# Mutating a minibinder against a YraN family protein

The target is a YraN family protein from Moraxella.

Target sequence: MPILADTKTAKQKMGDFYEMQACQLFIRQGLRVCQTNYVVAGVGEIDIIAEHHQLVRGRQQSCLVFAEVRSRKAGRYADALASVTPAKQRKIIQSAECFLQQNPQYQDWACRFDVVGFVIDYQGVVLSCDWIENAFLAE

Starting binder, 68 residues: MKLKDMSDEQLLELKDAASRGAMKAVDELYERNGGMTEEDRDDLKDDLIELIAAIFYDIMKEVRRLNQ

Backbone model:
Amino acid sequence: MPILADTKTAKQKMGDFYEMQACQLFIRQGLRVCQTNYVVAGVGEIDIIAEHHQLVRGRQQSCLVFAEVRSRKAGRYADALASVTPAKQRKIIQSAECFLQQNPQYQDWACRFDVVGFVIDYQGVVLSCDWIENAFLAE
Amino acid sequence: MKLKDMSDEQLLELKDAASRGAMKAVDELYERNGGMTEEDRDDLKDDLIELIAAIFYDIMKEVRRLNQ
């Protein structure tokens, strides 16, 4: 089926497939996806950057969401957050800092780090999607 | 229904069905092939799971292109 030539590997495309599913989840929940696959050379990468605008009791609340997308086989391990190591969290946080420096329009925005985890059974079927808001903190 | 008319949710459902069918086929090959170990079977399943998701990434991109 690769009629459309592409240099990406199957593993990269599988990751991109679940990132597309996470983006659609965000869109259905009212987030605006700003960018995907933001890469900072020598620092790290962020899978999805999105704006979350909420109206709470007549006040606009806007938050910039930095999301990591994971897929894993069903097993004994708990949730998707467990698969995002402290080292990975630091790289995501550092990449988000670079993004904010390059995009000063967000200087007054609250920020949060989310994890979206897809659990895949032994047949390759999605059993669940766990969206963990504020999965980790920039500290 | 044409491919271009499928929603992302329907494409995910189609991907899951294809993966399920492929896993069944691998199990049948394993049961008929005395030279295939459990590790061989599981490795082939993992390879196919990855490949099927990769194919559906390309399919979803094509569907979006056709709907522009």

Every structure here, and every gain or loss in binding, is computed rather than measured.

## 1. L12Y/Y57I

What does L12Y/Y57I do to the binder's affinity for the target?

Result: It lowers predicted affinity sharply, so the starting design remains the incumbent, the best so far. In that design, L12 on helix 1 rests against target F17, while Y57 on helix 2 hydrogen-bonds to target K8 and lies across K13, D16, F17 and M20. Isoleucine lacks tyrosine's reach and hydroxyl, and a ring at 12 may crowd F17. The variant has no reliable pose, and either mutation could be responsible.

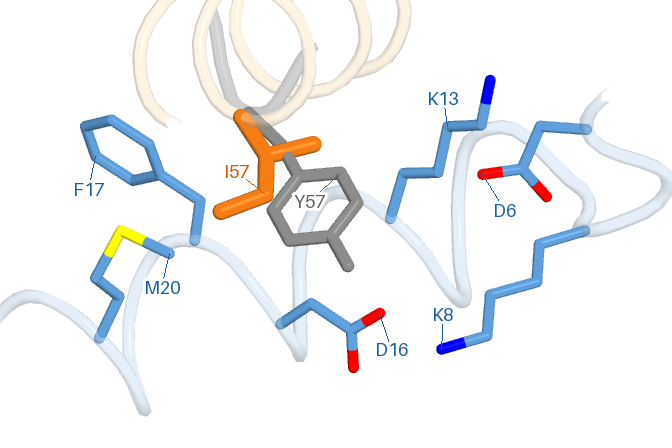
Y57I beside target K8, K13, D16, F17 and M20, with the old side chain gray, the new one orange and target residues blue. Each close-up shows one of several predicted models, with close polar atoms joined by dashes; a bond that most other predictions lack is treated as absent in the text.

## 2. R20E/E62K

After R20E/E62K, does the binder attach better than before?

Result: No, it is predicted to attach far less well. Binder R20 only grazes the target loop at Q123 and V125, and binder E62 makes no lasting contact. Both charges are reversed and the model finds no convincing placement, a loss these sparse contacts do not explain.

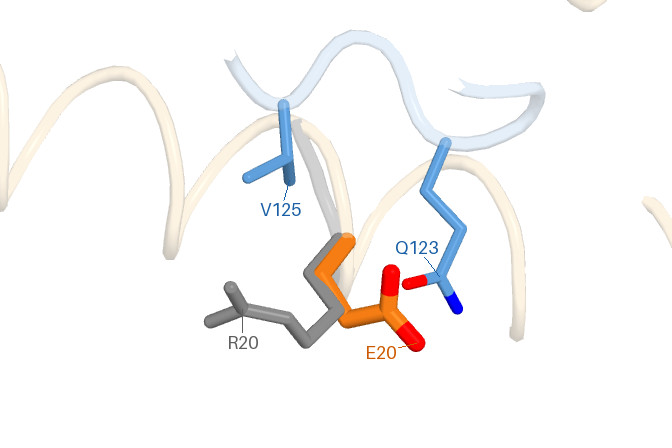
R20E near target Q123 and V125, overlaid on the incumbent's pose.

## 3. K15E/E62K

A colleague thinks K15E/E62K binds more poorly than the incumbent; is that true?

Result: Yes, far more poorly in the prediction, with no dependable pose. Binder K15 lies against target F17 and hydrogen-bonds to Y18 and the backbone of G124. A negative charge may sit badly beside that ring and backbone, but E62K is present again and could share the blame.

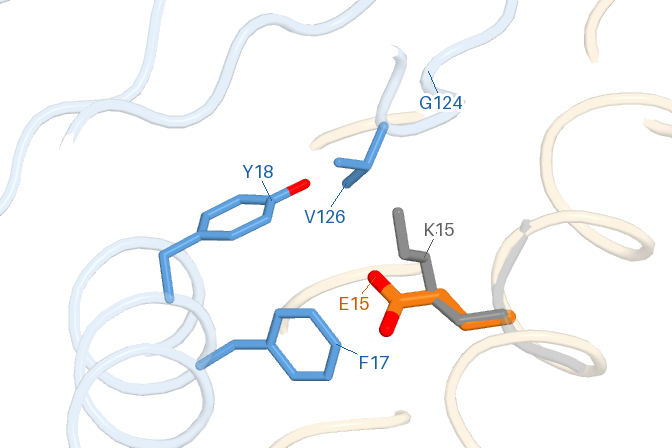
K15E with target F17, Y18, G124 and V126, overlaid on the incumbent's pose.

## 4. E50S/A53V

Does E50S/A53V make a better binder, a worse one, or an equivalent?

Result: A worse one, as modelled. Binder E50 lies along target K11 and M14, whereas the short serine only brushes them and A10. Valine at 53 keeps alanine's contact with target M14 and adds F17. Meanwhile binder D8 leaves target Q24, and binder K15 and D16 lose hydrogen bonds to target Y18 and V126. Perhaps the thinner packing at 50 costs affinity, or the branched valine nudges the binder out of place.

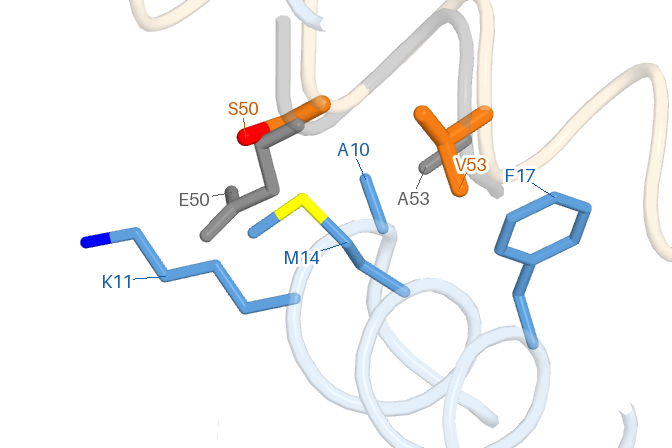
E50S and A53V against target A10, K11, M14 and F17.

## 5. Y57W/D58Y

Would Y57W/D58Y bind more weakly than the incumbent, or more strongly?

Result: Much more weakly, the model predicts, and its placement is uncertain. Tryptophan keeps an aromatic ring at 57 but changes its shape and drops the hydroxyl. Tyrosine at 58 cannot form the salt bridge that binder D58 makes with target K13. More ring surface apparently does not compensate.

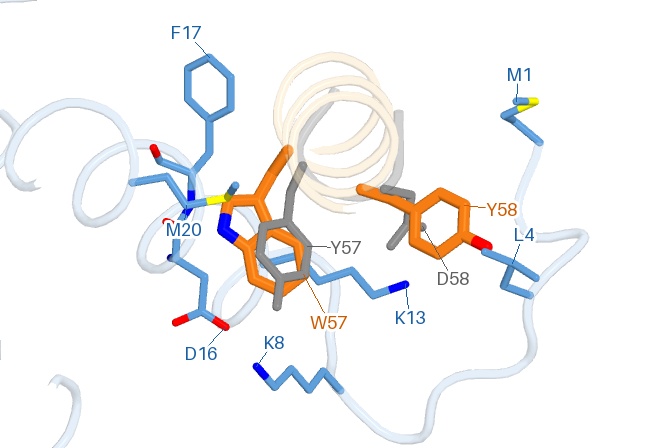
Y57W and D58Y near target K8, K13, F17 and M20, overlaid on the incumbent's pose.

## 6. D8E/D58G

Is it correct to say that D8E/D58G outperforms the incumbent?

Result: Incorrect; its computed binding is far poorer, and no trustworthy pose emerges. Binder D8, which touches target Q24, merely grows longer. Glycine at 58 removes an unfavorable like charge near target D6, but also the salt bridge to K13, and it tends to loosen helices. That makes it the likelier cause.

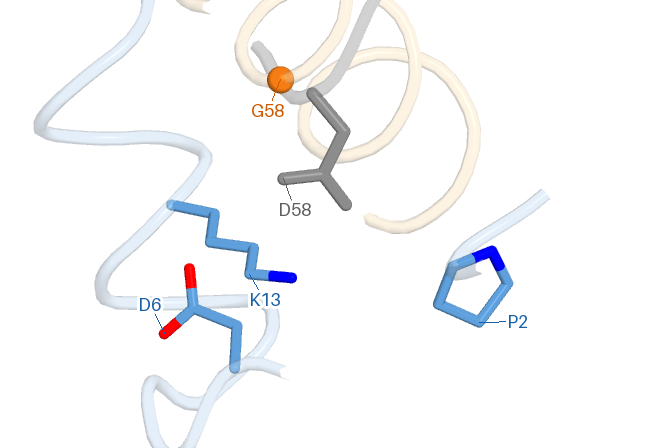
D58G near target P2, D6 and K13, overlaid on the incumbent's pose.

## 7. M23T/A54D

How does M23T/A54D affect affinity?

Result: Predicted affinity falls steeply, with no settled pose. Binder M23 leans on target Q123, and binder A54 tucks against A10 and K13 of the target helix. Aspartate puts a larger, charged group into that close fit, a plausible cost, though this pair alone cannot separate the mutations.

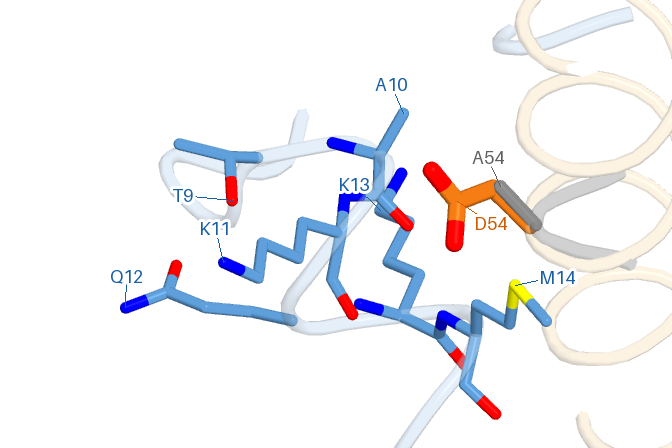
A54D beside target A10, K13 and M14, overlaid on the incumbent's pose.

## 8. A53S/E62L

Does the binder hold the target better after A53S/E62L?

Result: No, its predicted hold is much weaker and its position unclear. Binder A53 sits against the hydrophobic target M14, where a hydroxyl may find no partner. Binder E62 has no regular contact, yet every variant that changes it fares badly, so it cannot be dismissed.

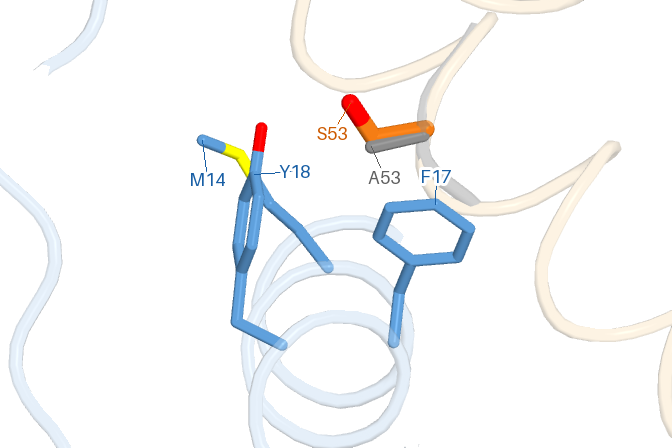
A53S near target M14, F17 and Y18, overlaid on the incumbent's pose.

## 9. D16F/I49L

Is my colleague right that D16F/I49L binds more poorly than the incumbent?

Result: Yes, by a wide predicted margin. Binder D16 touches target V125 and hydrogen-bonds to the backbone of V126, while binder I49 fits against Q123 and G124. Both mutations thus alter how the binder meets one target loop, by bulk or by branching. Without a credible pose, we cannot tell which matters.

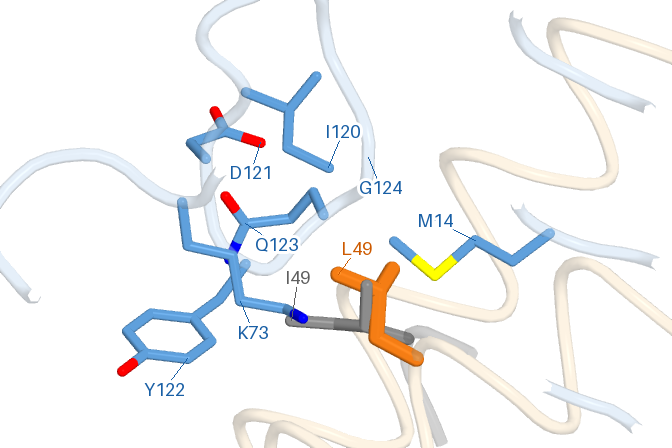
I49L beside target M14, K73, Q123 and G124.

## 10. M23N/Y57S

How would you rate M23N/Y57S: better, worse, or equivalent?

Result: Far worse in the calculation, which reaches no firm pose. Asparagine shortens the side chain facing target Q123. Serine at 57 keeps a hydroxyl, but is probably too short to reach target K8 and has no ring to cover F17 and M20.

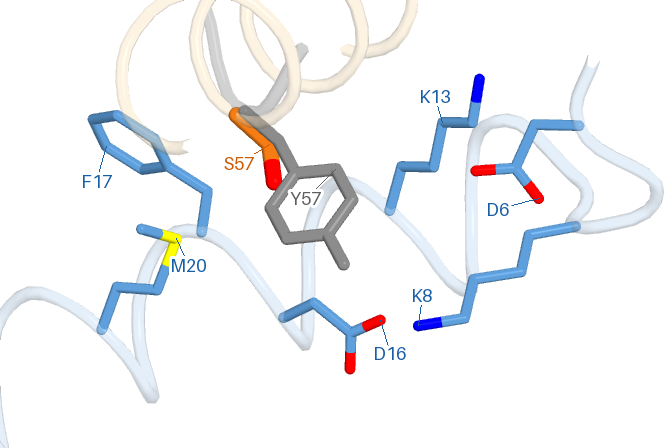
Y57S with target K8, K13, D16, F17 and M20, overlaid on the incumbent's pose.

## 11. E50Y

Would E50Y weaken binding or strengthen it?

Result: It is predicted to weaken it greatly, and here a single mutation is responsible. Glutamate runs along target K11 and M14; with tyrosine, the model cannot place the binder reliably. Taken with the serine variant, this suggests a site suited to a long, flexible side chain, perhaps helped by a negative charge near the lysine.

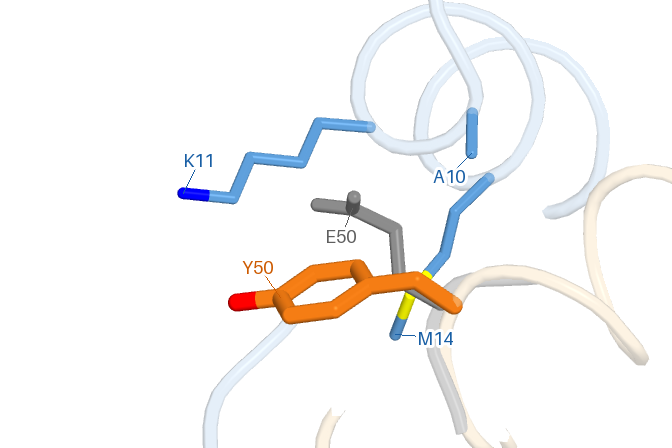
E50Y beside target A10, K11 and M14.

## 12. R64D

Can we say that R64D outperforms the incumbent?

Result: No, it falls far short in predicted binding and has no clear pose. Binder R64, late in helix 2, lies against target M20. Arginine's long hydrocarbon stem can pack on methionine, whereas aspartate is short and carries the opposite charge. Either difference might explain this single mutation's cost.

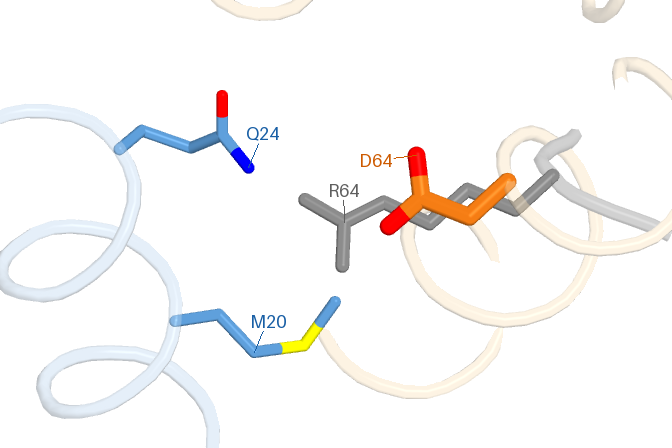
R64D near target M20 and Q24, overlaid on the incumbent's pose.

## 13. L12Q/K61F

What happens to affinity with L12Q/K61F?

Result: Computed affinity drops heavily, leaving the pose in doubt. Glutamine puts a polar group where binder L12 covers target F17, and phenylalanine cannot make binder K61's salt bridge with target D6. Either could hurt, although both variants that replace this leucine do badly.

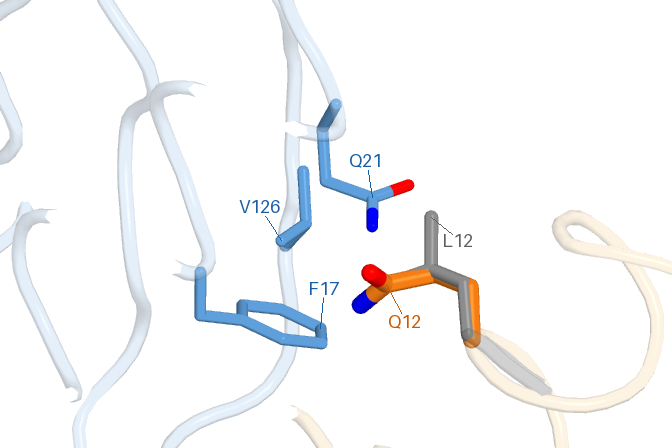
L12Q near target F17, Q21 and V126, overlaid on the incumbent's pose.

## 14. A53G/Y57R

Does A53G/Y57R help the binder attach?

Result: No, modelled attachment is far weaker, without a convincing arrangement. Glycine removes the methyl group that meets target M14. Arginine trades the ring at 57 for a positive charge near target K8 and K13. Every variant lacking this tyrosine does badly, though each carries a second mutation.

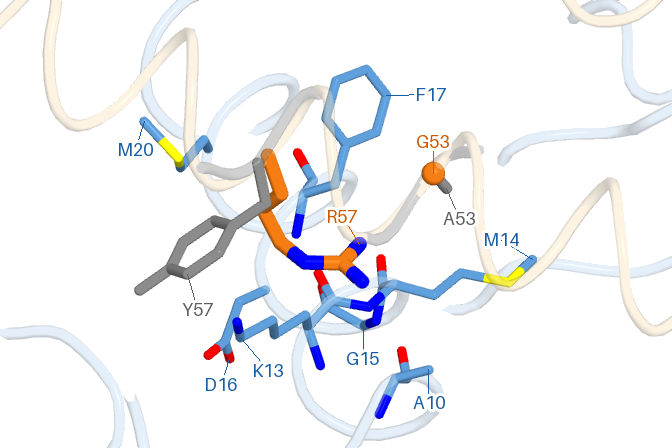
Y57R and A53G near target K13, M14, F17 and M20, overlaid on the incumbent's pose.

## 15. M23L/D58F

My colleague expects M23L/D58F to bind more poorly than the incumbent; do you agree?

Result: Yes, predicted binding is much poorer and the pose unresolved. Leucine is a modest change opposite target Q123, while phenylalanine removes the charge paired with target K13. Tyrosine, glycine and phenylalanine at 58 all accompany large losses, which points to that salt bridge without proving it.

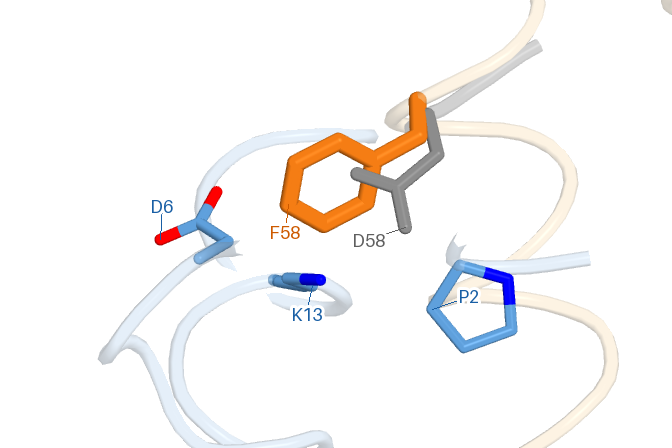
D58F near target P2, D6 and K13, overlaid on the incumbent's pose.

## 16. R20K/G34P

Is R20K/G34P a better binder, a worse one, or an equivalent?

Result: A better one by prediction, and it becomes the incumbent. Lysine keeps the positive charge and settles against target Q123 and V125, which arginine only skims. Position 34, in the binder's loop, stays clear of the target, though proline might stiffen the turn. Binder K15 and D16 lose their hydrogen bonds to target Y18 and V126, so those bonds appear dispensable. Neither mutation can claim the gain alone.

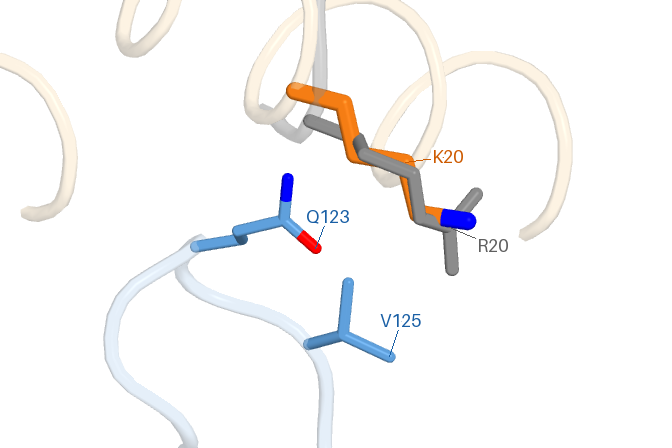
R20K against target Q123 and V125.

## 17. M23T/R32K

Would adding M23T/R32K make binding weaker or stronger?

Result: Stronger, the model predicts, and both mutations carry forward. Threonine touches target Q123 as methionine does, and neither residue at 32 engages the target steadily. The hydrogen bonds from binder K15 and D16 return, and the backbone of binder D8 gains one to target Q21, suggesting that helix 1 seats a little differently. Since threonine is tolerated here, A54D becomes the main suspect in variant 7.

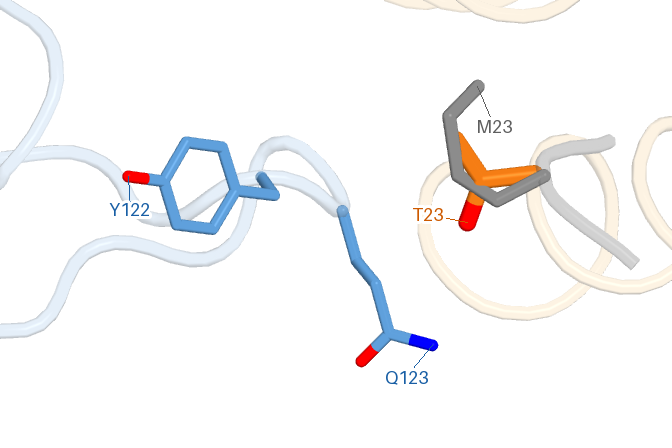
M23T beside target Y122 and Q123.

## 18. D16N/A54Y

Does D16N/A54Y outperform the incumbent?

Result: No, its predicted binding is far worse, and it is set aside. Asparagine preserves aspartate's contacts with target V125 and V126. Tyrosine at 54 touches target K13 but loses A10. Binder Y57 loses its hydrogen bond to target K8 and its contact with K13, and binder L12 leaves target Q21. New contacts, a salt bridge from binder E9 to target R28 and binder A53 against target F17, do not compensate. The bulky ring probably pries helix 2 from its seat.

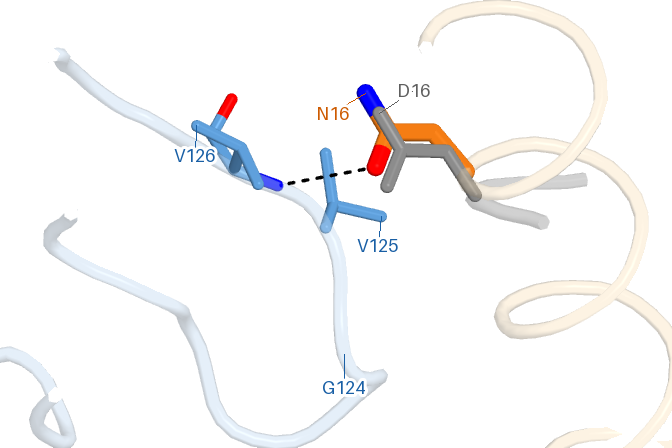
D16N beside target G124, V125 and V126.

## 19. K15H

What does K15H do to affinity?

Result: It raises predicted affinity, and the mutation is kept. Histidine stays against target F17 but gives up lysine's hydrogen bonds to Y18 and G124. Binder D8 and D16 also lose hydrogen bonds, and binder S19 leaves target G124, while binder K20 gains contact with target V125 and binder A53 with F17. This mutation alone earns the credit, perhaps because a compact, largely neutral ring suits F17 better than a charged side chain.

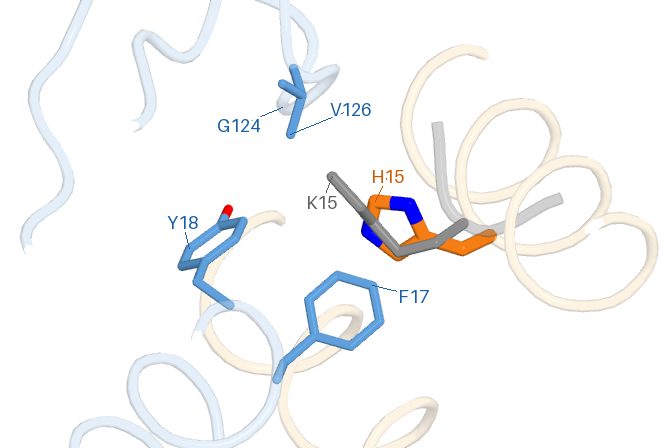
K15H with target F17, Y18, G124 and V126.

## What this target wants from a binder

The best design is variant 19, carrying K15H/R20K/M23T/R32K/G34P. Its predicted binding is far better than the start's, and its interface is modelled with confidence.

Final sequence: MKLKDMSDEQLLELHDAASKGATKAVDELYEKNPGMTEEDRDDLKDDLIELIAAIFYDIMKEVRRLNQ

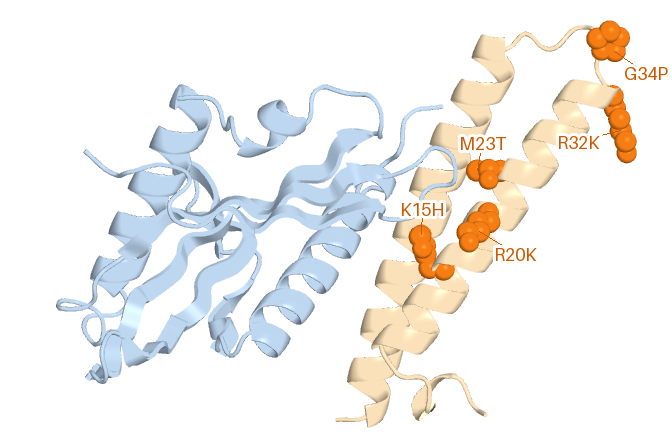
The final complex, with the target pale blue, the binder pale orange and side chains that differ from the start as orange spheres.

The predictions favor covering the target's hydrophobic helix face: binder L12, H15, A53, F56, Y57 and M60 surround target F17, and binder Y57, M60 and R64 cover target M20. On helix 2 they favor tyrosine at 57, alanines at 53 and 54, a long acidic side chain at 50, aspartate at 58 opposite target K13, and arginine at 64. Binder D46 pairs with target K73, though no variant tests it.

At the target's Q123–V125 loop, the favored design offers binder D16, K20, T23 and I49 for packing, and S19 for a backbone hydrogen bond. The gains all come from changes to helix 1 or the binder's loop, and fewer hydrogen bonds need not mean weaker predicted binding.

The predictions argue against tyrosine at 50 and aspartate at 64 most directly. From paired mutations, they also discourage bulk or charge at 54, glutamate at 15 or 20, and replacing binder L12, Y57 or D58.